# Reading an antibody interface with gacY

## The starting interface

The starting design is an antibody Fv that sits against Rho GTPase-activating protein gacY from Dictyostelium discoideum, using loops from both its heavy chain (HC) and light chain (LC).

Target: APLEDVINRPDNPGEIPVLFEKGIAYLSRRGLQVEGLFRLSGANSQIKSLRQGFDQGEDVDLEDVEDVHTVAGLLKLYLRELPSPLFPFDLYSSFIEISKGEQTKPQKVESLKLLLSLLPPANKALSKHLFKFLGKVIENSSVNKMNSVNLSIVFAPNLLKDKEGNVMDAVADAQFVNQVVQLILDNINILF

Starting design: VH: QVQLVQSGAEVKKPGSSVKVSCKASGGTFSDYAMNWVRQAPGQGLEWIGQIIPIFGTANYNAKFQGRVTITVDKSTTTAYMELSSLRSEDTAVYFCARGPYYDWESGYFDYWGQGTTVTVSS VL: DIQMTQSPSSLSASVGDRVTITCKASQDISSYVAWYQQKPGKAPKFLIYAASSLQSGVPDRFSGSGSGTDFTLTISSLQPEDFATYFCQQYDSYPYTFGQGTKLEIK

Binder residues are marked HC or LC and numbered sequentially along each chain; unmarked residues belong to the target. Every structure and outcome here reflects a computational prediction of the interface, not a laboratory measurement.

In CDR-H2, HC Ile54 and HC Phe55 cover a largely hydrophobic patch around Ile153, while HC Thr57 hydrogen-bonds to Arg39. In CDR-H3, HC Trp104 rests on Lys76 and Leu77, and HC Glu105 pairs with Lys48. The light chain lies along Ser41 to Ser45, with LC Asp92 hydrogen-bonding to Asn44 and Ser45. Each mutant is compared with the baseline, the best design so far.

## CDR-H3 and CDR-L1 around Lys48

Q: What does HC E105Q do?

A: It is predicted to weaken binding. Glutamine has roughly the shape of glutamate but no charge, so the salt bridge to Lys48 disappears with no stable contact in its place. HC Trp104 also loses Lys76. The charge pair probably matters here.

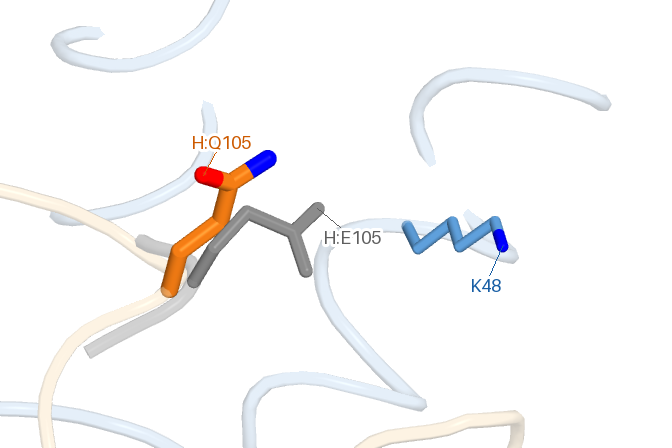
HC E105Q beside Lys48, with the old side chain gray, the new one orange and the target blue. These views use one predicted model apiece and draw its polar contacts as dashes; only those that persist from model to model count as bonds in the text.

Q: How does HC N59Y + W104F + E105W fare?

A: Computed binding goes down. HC Tyr59 touches Leu40, as asparagine does. HC Phe104 keeps Lys76 and Leu77 and adds Gly73, but loses a backbone hydrogen bond to Asn44. HC Trp105 lies against Lys48 and Leu77 without a salt bridge. The new packing may not repay the lost polar bonds, though the edits cannot be judged separately.

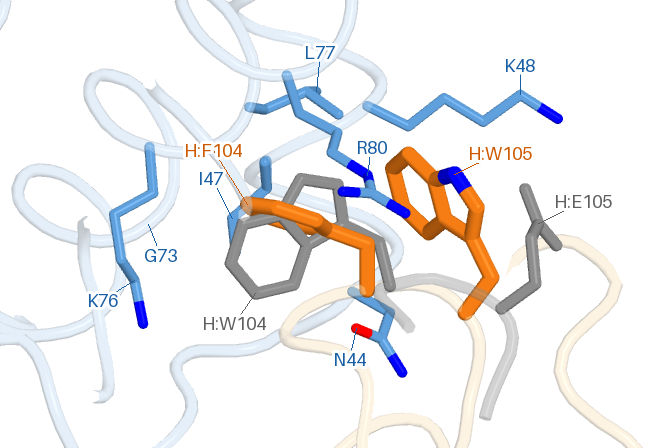
HC W104F + E105W among target residues including Asn44, Lys48, Gly73 and Leu77.

Q: What about HC W104F + HC E105W + LC S30D?

A: This mutant is predicted to strengthen binding and becomes the baseline. HC Phe104 adds Ile47, Gly73 and Arg80 to its position's packing partners, and HC Trp105 spreads over Asn44, Ile47, Lys48 and Leu77. LC Asp30 keeps serine's contact with Ser45 and forms a salt bridge to Lys48.

Plausibly, the light chain now satisfies the lysine's charge, freeing CDR-H3 to cover hydrophobic surface. The previous mutant also differs at HC 59, however, so the aspartate's share is uncertain.

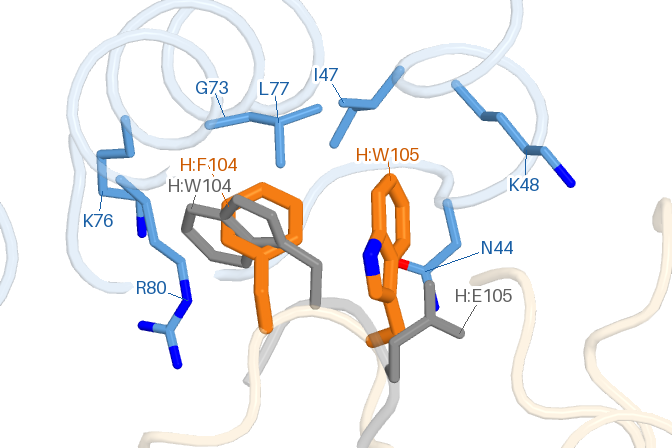
HC W104F + E105W among target residues including Ile47, Lys48, Leu77 and Arg80.

Q: What follows from HC N59W + LC D30S?

A: Computed binding drops sharply. No reliable placement of the antibody emerges, so there are no new contacts to interpret. Serine cannot form the salt bridge to Lys48, and tryptophan may be too bulky beside Leu40, but both explanations are inferences.

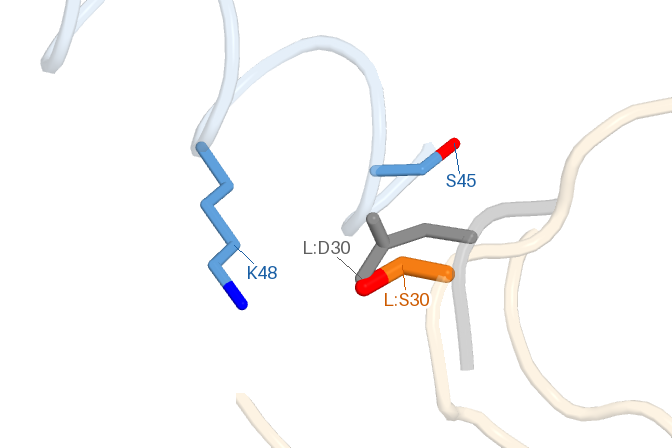
LC D30S shown with Ser45 and Lys48.

## The light-chain loops and the base of CDR-H3

Q: How does LC S31D + S93R compare?

A: Predicted binding is about the same, and the baseline stays. LC Arg93 retains the contact with Ala43 and adds a hydrogen bond to Ser45. Neither residue at LC 31 consistently reaches the target, and LC Asp30 loses its packing against Lys48. A gain and a loss may cancel.

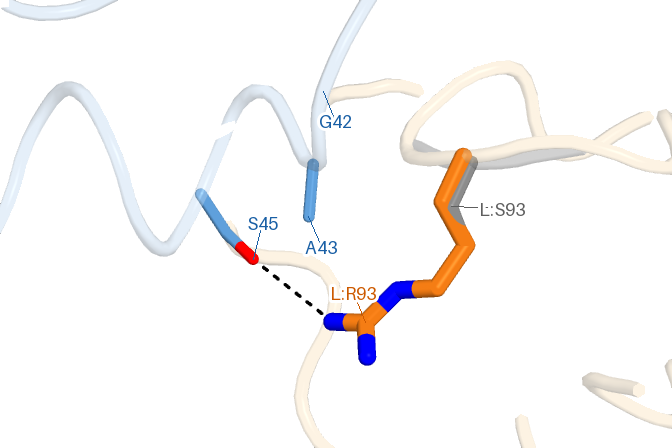
LC S93R shown with Gly42, Ala43 and Ser45.

Q: What happens with HC Y108W + HC Y111P + LC D30S?

A: The combination is predicted to weaken binding greatly. Neither heavy-chain position has a lasting target contact before or after, yet HC Phe104 loses Ile47 and Gly73, perhaps because the loop's support changes. LC Ser30 touches Ser45 but gives up Lys48.

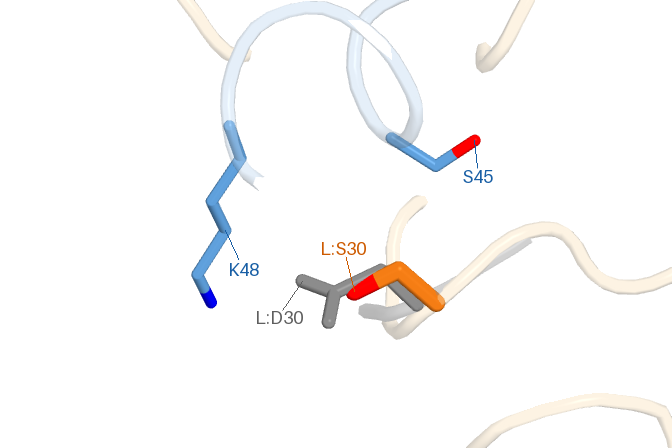
LC D30S next to Ser45 and Lys48.

Q: And with HC Y108P + LC D30S?

A: Computed binding falls steeply. The Lys48 salt bridge goes, HC Trp105 trades Lys48 for Arg80, and HC Phe104 leaves Ile47 and Gly73, although HC Thr57 regains packing against Arg39. HC Pro108 makes no stable target contact, but its constrained backbone could reshape CDR-H3.

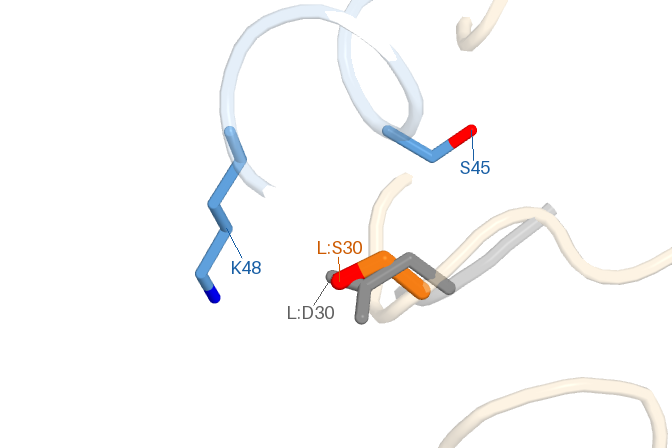
The LC D30S site with Ser45 and Lys48.

## The CDR-H3 aromatics and their surroundings

Q: What is the effect of HC W105F?

A: Computed binding goes up, and the edit joins the baseline. Phenylalanine reaches the same Asn44, Ile47, Lys48 and Leu77 as tryptophan. HC Tyr101 gains a hydrogen bond to the Arg39 backbone, and the HC Ser106 backbone gains one to Asn44, while HC Phe104 releases Ile47 and Gly73. The smaller ring seems to let the loop settle into better hydrogen bonding.

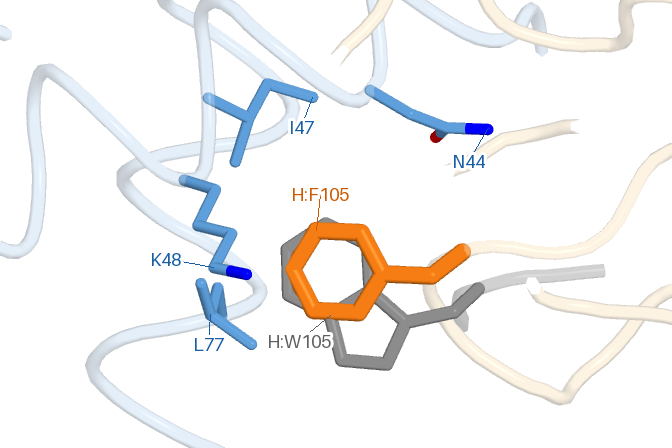
HC W105F with Asn44, Ile47, Lys48 and Leu77.

Q: How does HC F105W + LC D30S + LC Y96W fare?

A: It is predicted to weaken binding substantially. HC Trp105 holds only Lys48 and Leu77, and LC Ser30 drops the salt bridge. The hydrogen bonds from HC Tyr101 and HC Ser106 vanish, as does the contact between HC Asn59 and Leu40. LC Trp96, like the tyrosine it replaces, has no persistent target partner.

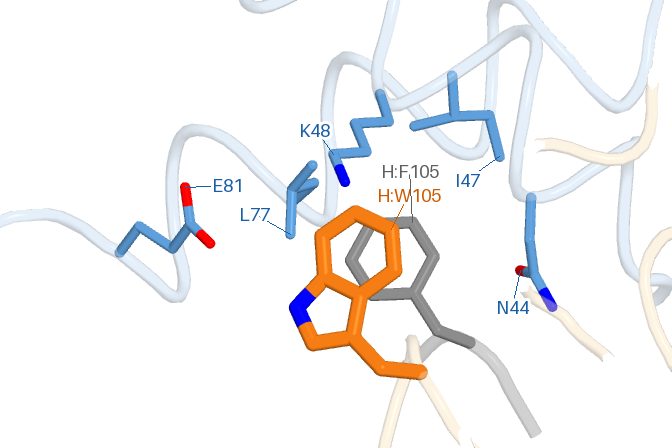
HC F105W with Asn44, Ile47, Lys48, Leu77 and Glu81.

Q: What does HC I52D + HC F105W + LC D30S do?

A: Computed binding goes down. HC Asp52 forms a salt bridge with Arg39, which isoleucine only grazes, but the antibody sits differently. HC Trp105 moves to Gly73, Lys76, Leu77 and Arg80, and LC Ser30 disengages. The new charge pair apparently cannot offset the losses around Lys48.

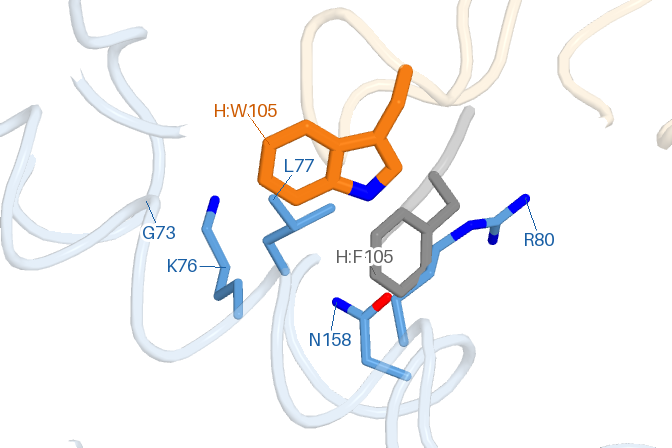
HC F105W near Gly73, Lys76, Leu77 and Arg80, with the old binder overlaid on the new pose.

Q: What comes of HC F104Y + Y108P?

A: Computed binding goes down by a wide margin. HC Tyr104 keeps Leu77 and Arg80 but loses Lys76, and HC Pro108 stays off the target. HC Asp103 gains polar bonds to Lys76, Arg80 and Asn158. Meanwhile HC Tyr102 loses its backbone hydrogen bond to Arg80 and its contact with Pro157, and HC Phe105 leaves Ile47. The added hydroxyl, the proline or both may drive this rearrangement.

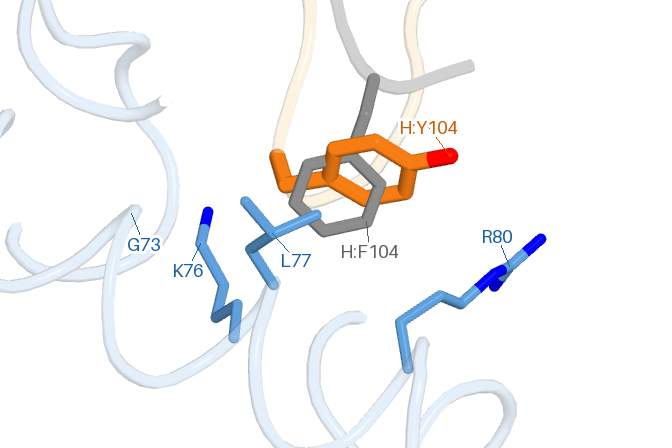
HC F104Y near Gly73, Lys76, Leu77 and Arg80, with the old binder overlaid on the new pose.

Q: What about HC Q50E + HC F105W + LC D30S?

A: This mutant is predicted to weaken binding markedly. HC Glu50 adds a charge without finding a target partner. HC Trp105 lacks phenylalanine's contacts with Ile47 and Lys48, and the salt bridge from LC 30 is gone. Hydrogen bonds from HC Tyr101, HC Tyr102 and HC Ser106 also disappear, suggesting a poorly seated loop.

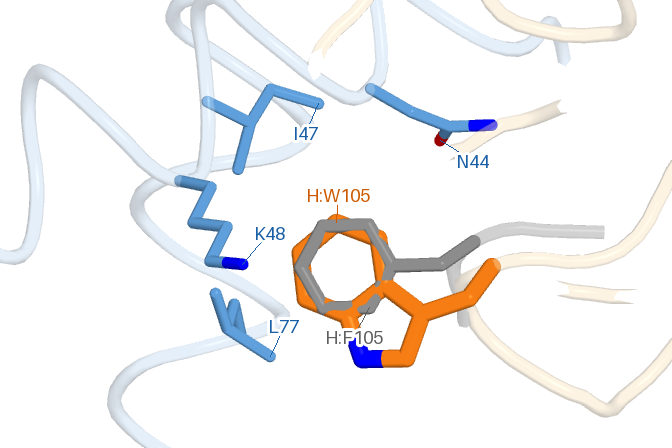
HC F105W beside Asn44, Ile47, Lys48 and Leu77.

## The light-chain loops and CDR-H2

Q: What does LC S31D do alone?

A: It is predicted to weaken binding. Serine has no stable target contact here, and aspartate merely brushes Lys48, so the contacts do not explain the result. Repulsion from neighboring LC Asp30 is one possibility.

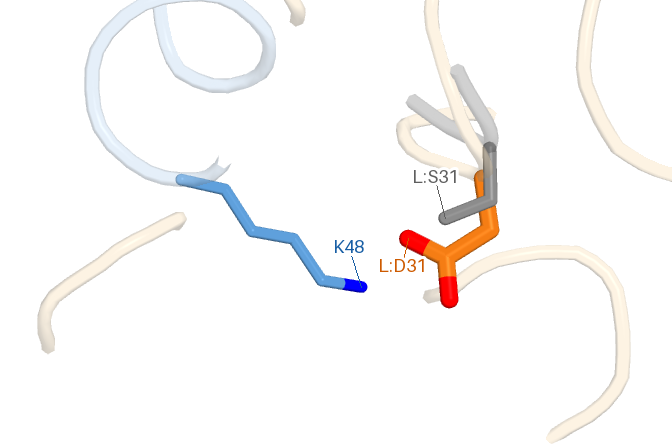
LC S31D shown with Lys48.

Q: How does HC T57E + LC S93R compare?

A: Computed binding goes up, and both edits are kept. HC Glu57 still lies against Arg39 but exchanges threonine's hydrogen bond for a salt bridge to Lys145, despite the nearby negative charge of Glu35. LC Arg93 again keeps Ala43 and hydrogen-bonds to Ser45, while HC Phe105 loses Lys48. The longer side chains probably help by reaching new polar partners, though neither edit is tested alone.

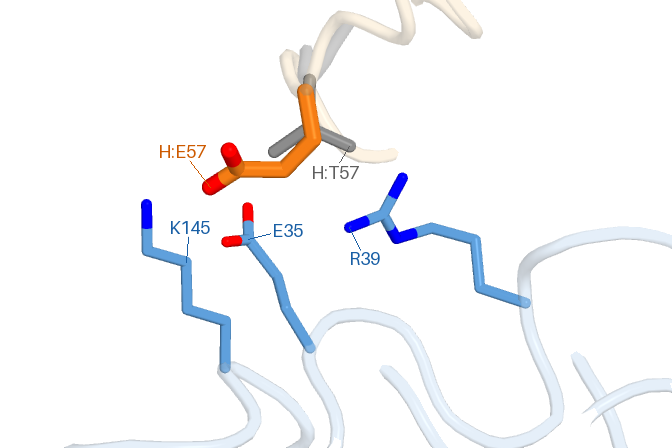
HC T57E with Glu35, Arg39 and Lys145.

## The whole interface

The best design overall carries HC T57E + HC W104F + HC E105F + LC S30D + LC S93R. Its interface is modelled with confidence, and its predicted binding is far stronger than the starting design's.

Final design: VH: QVQLVQSGAEVKKPGSSVKVSCKASGGTFSDYAMNWVRQAPGQGLEWIGQIIPIFGEANYNAKFQGRVTITVDKSTTTAYMELSSLRSEDTAVYFCARGPYYDFFSGYFDYWGQGTTVTVSS VL: DIQMTQSPSSLSASVGDRVTITCKASQDIDSYVAWYQQKPGKAPKFLIYAASSLQSGVPDRFSGSGSGTDFTLTISSLQPEDFATYFCQQYDRYPYTFGQGTKLEIK

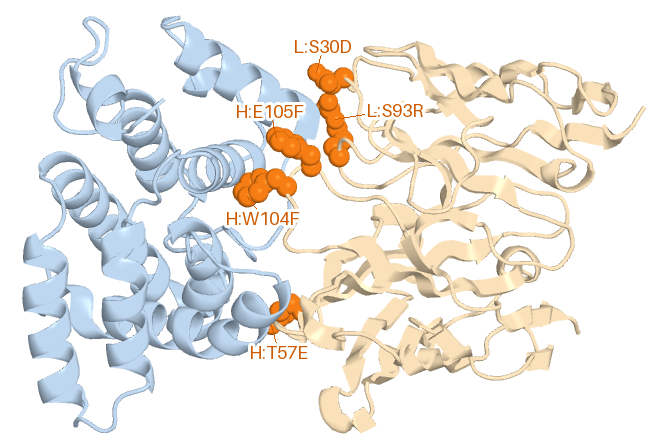
The final complex, with the target pale blue, the binder pale orange and side chains that differ from the start as orange spheres.

The predictions favor phenylalanines at HC 104 and HC 105 over the helical surface around Ile47 and Leu77, together with aspartate at LC 30 to pair with Lys48. They also favor combining glutamate at HC 57, facing Lys145, with arginine at LC 93, facing Ser45. Other contacts are retained but never tested by edits: hydrophobic HC Ile54 and HC Phe55 on Ile153, hydrogen bonds from HC Tyr101, HC Tyr102 and HC Ser106, and the grip of LC Tyr32, LC Tyr91 and LC Asp92 around Asn44.

The predictions disfavor tryptophan in place of HC Phe105 and a second aspartate at LC 31. They also argue against prolines near the base of CDR-H3, although these appear only alongside other edits. Most consistently, they disfavor leaving Lys48 without an acidic partner: every mutant that does so is predicted to bind more weakly.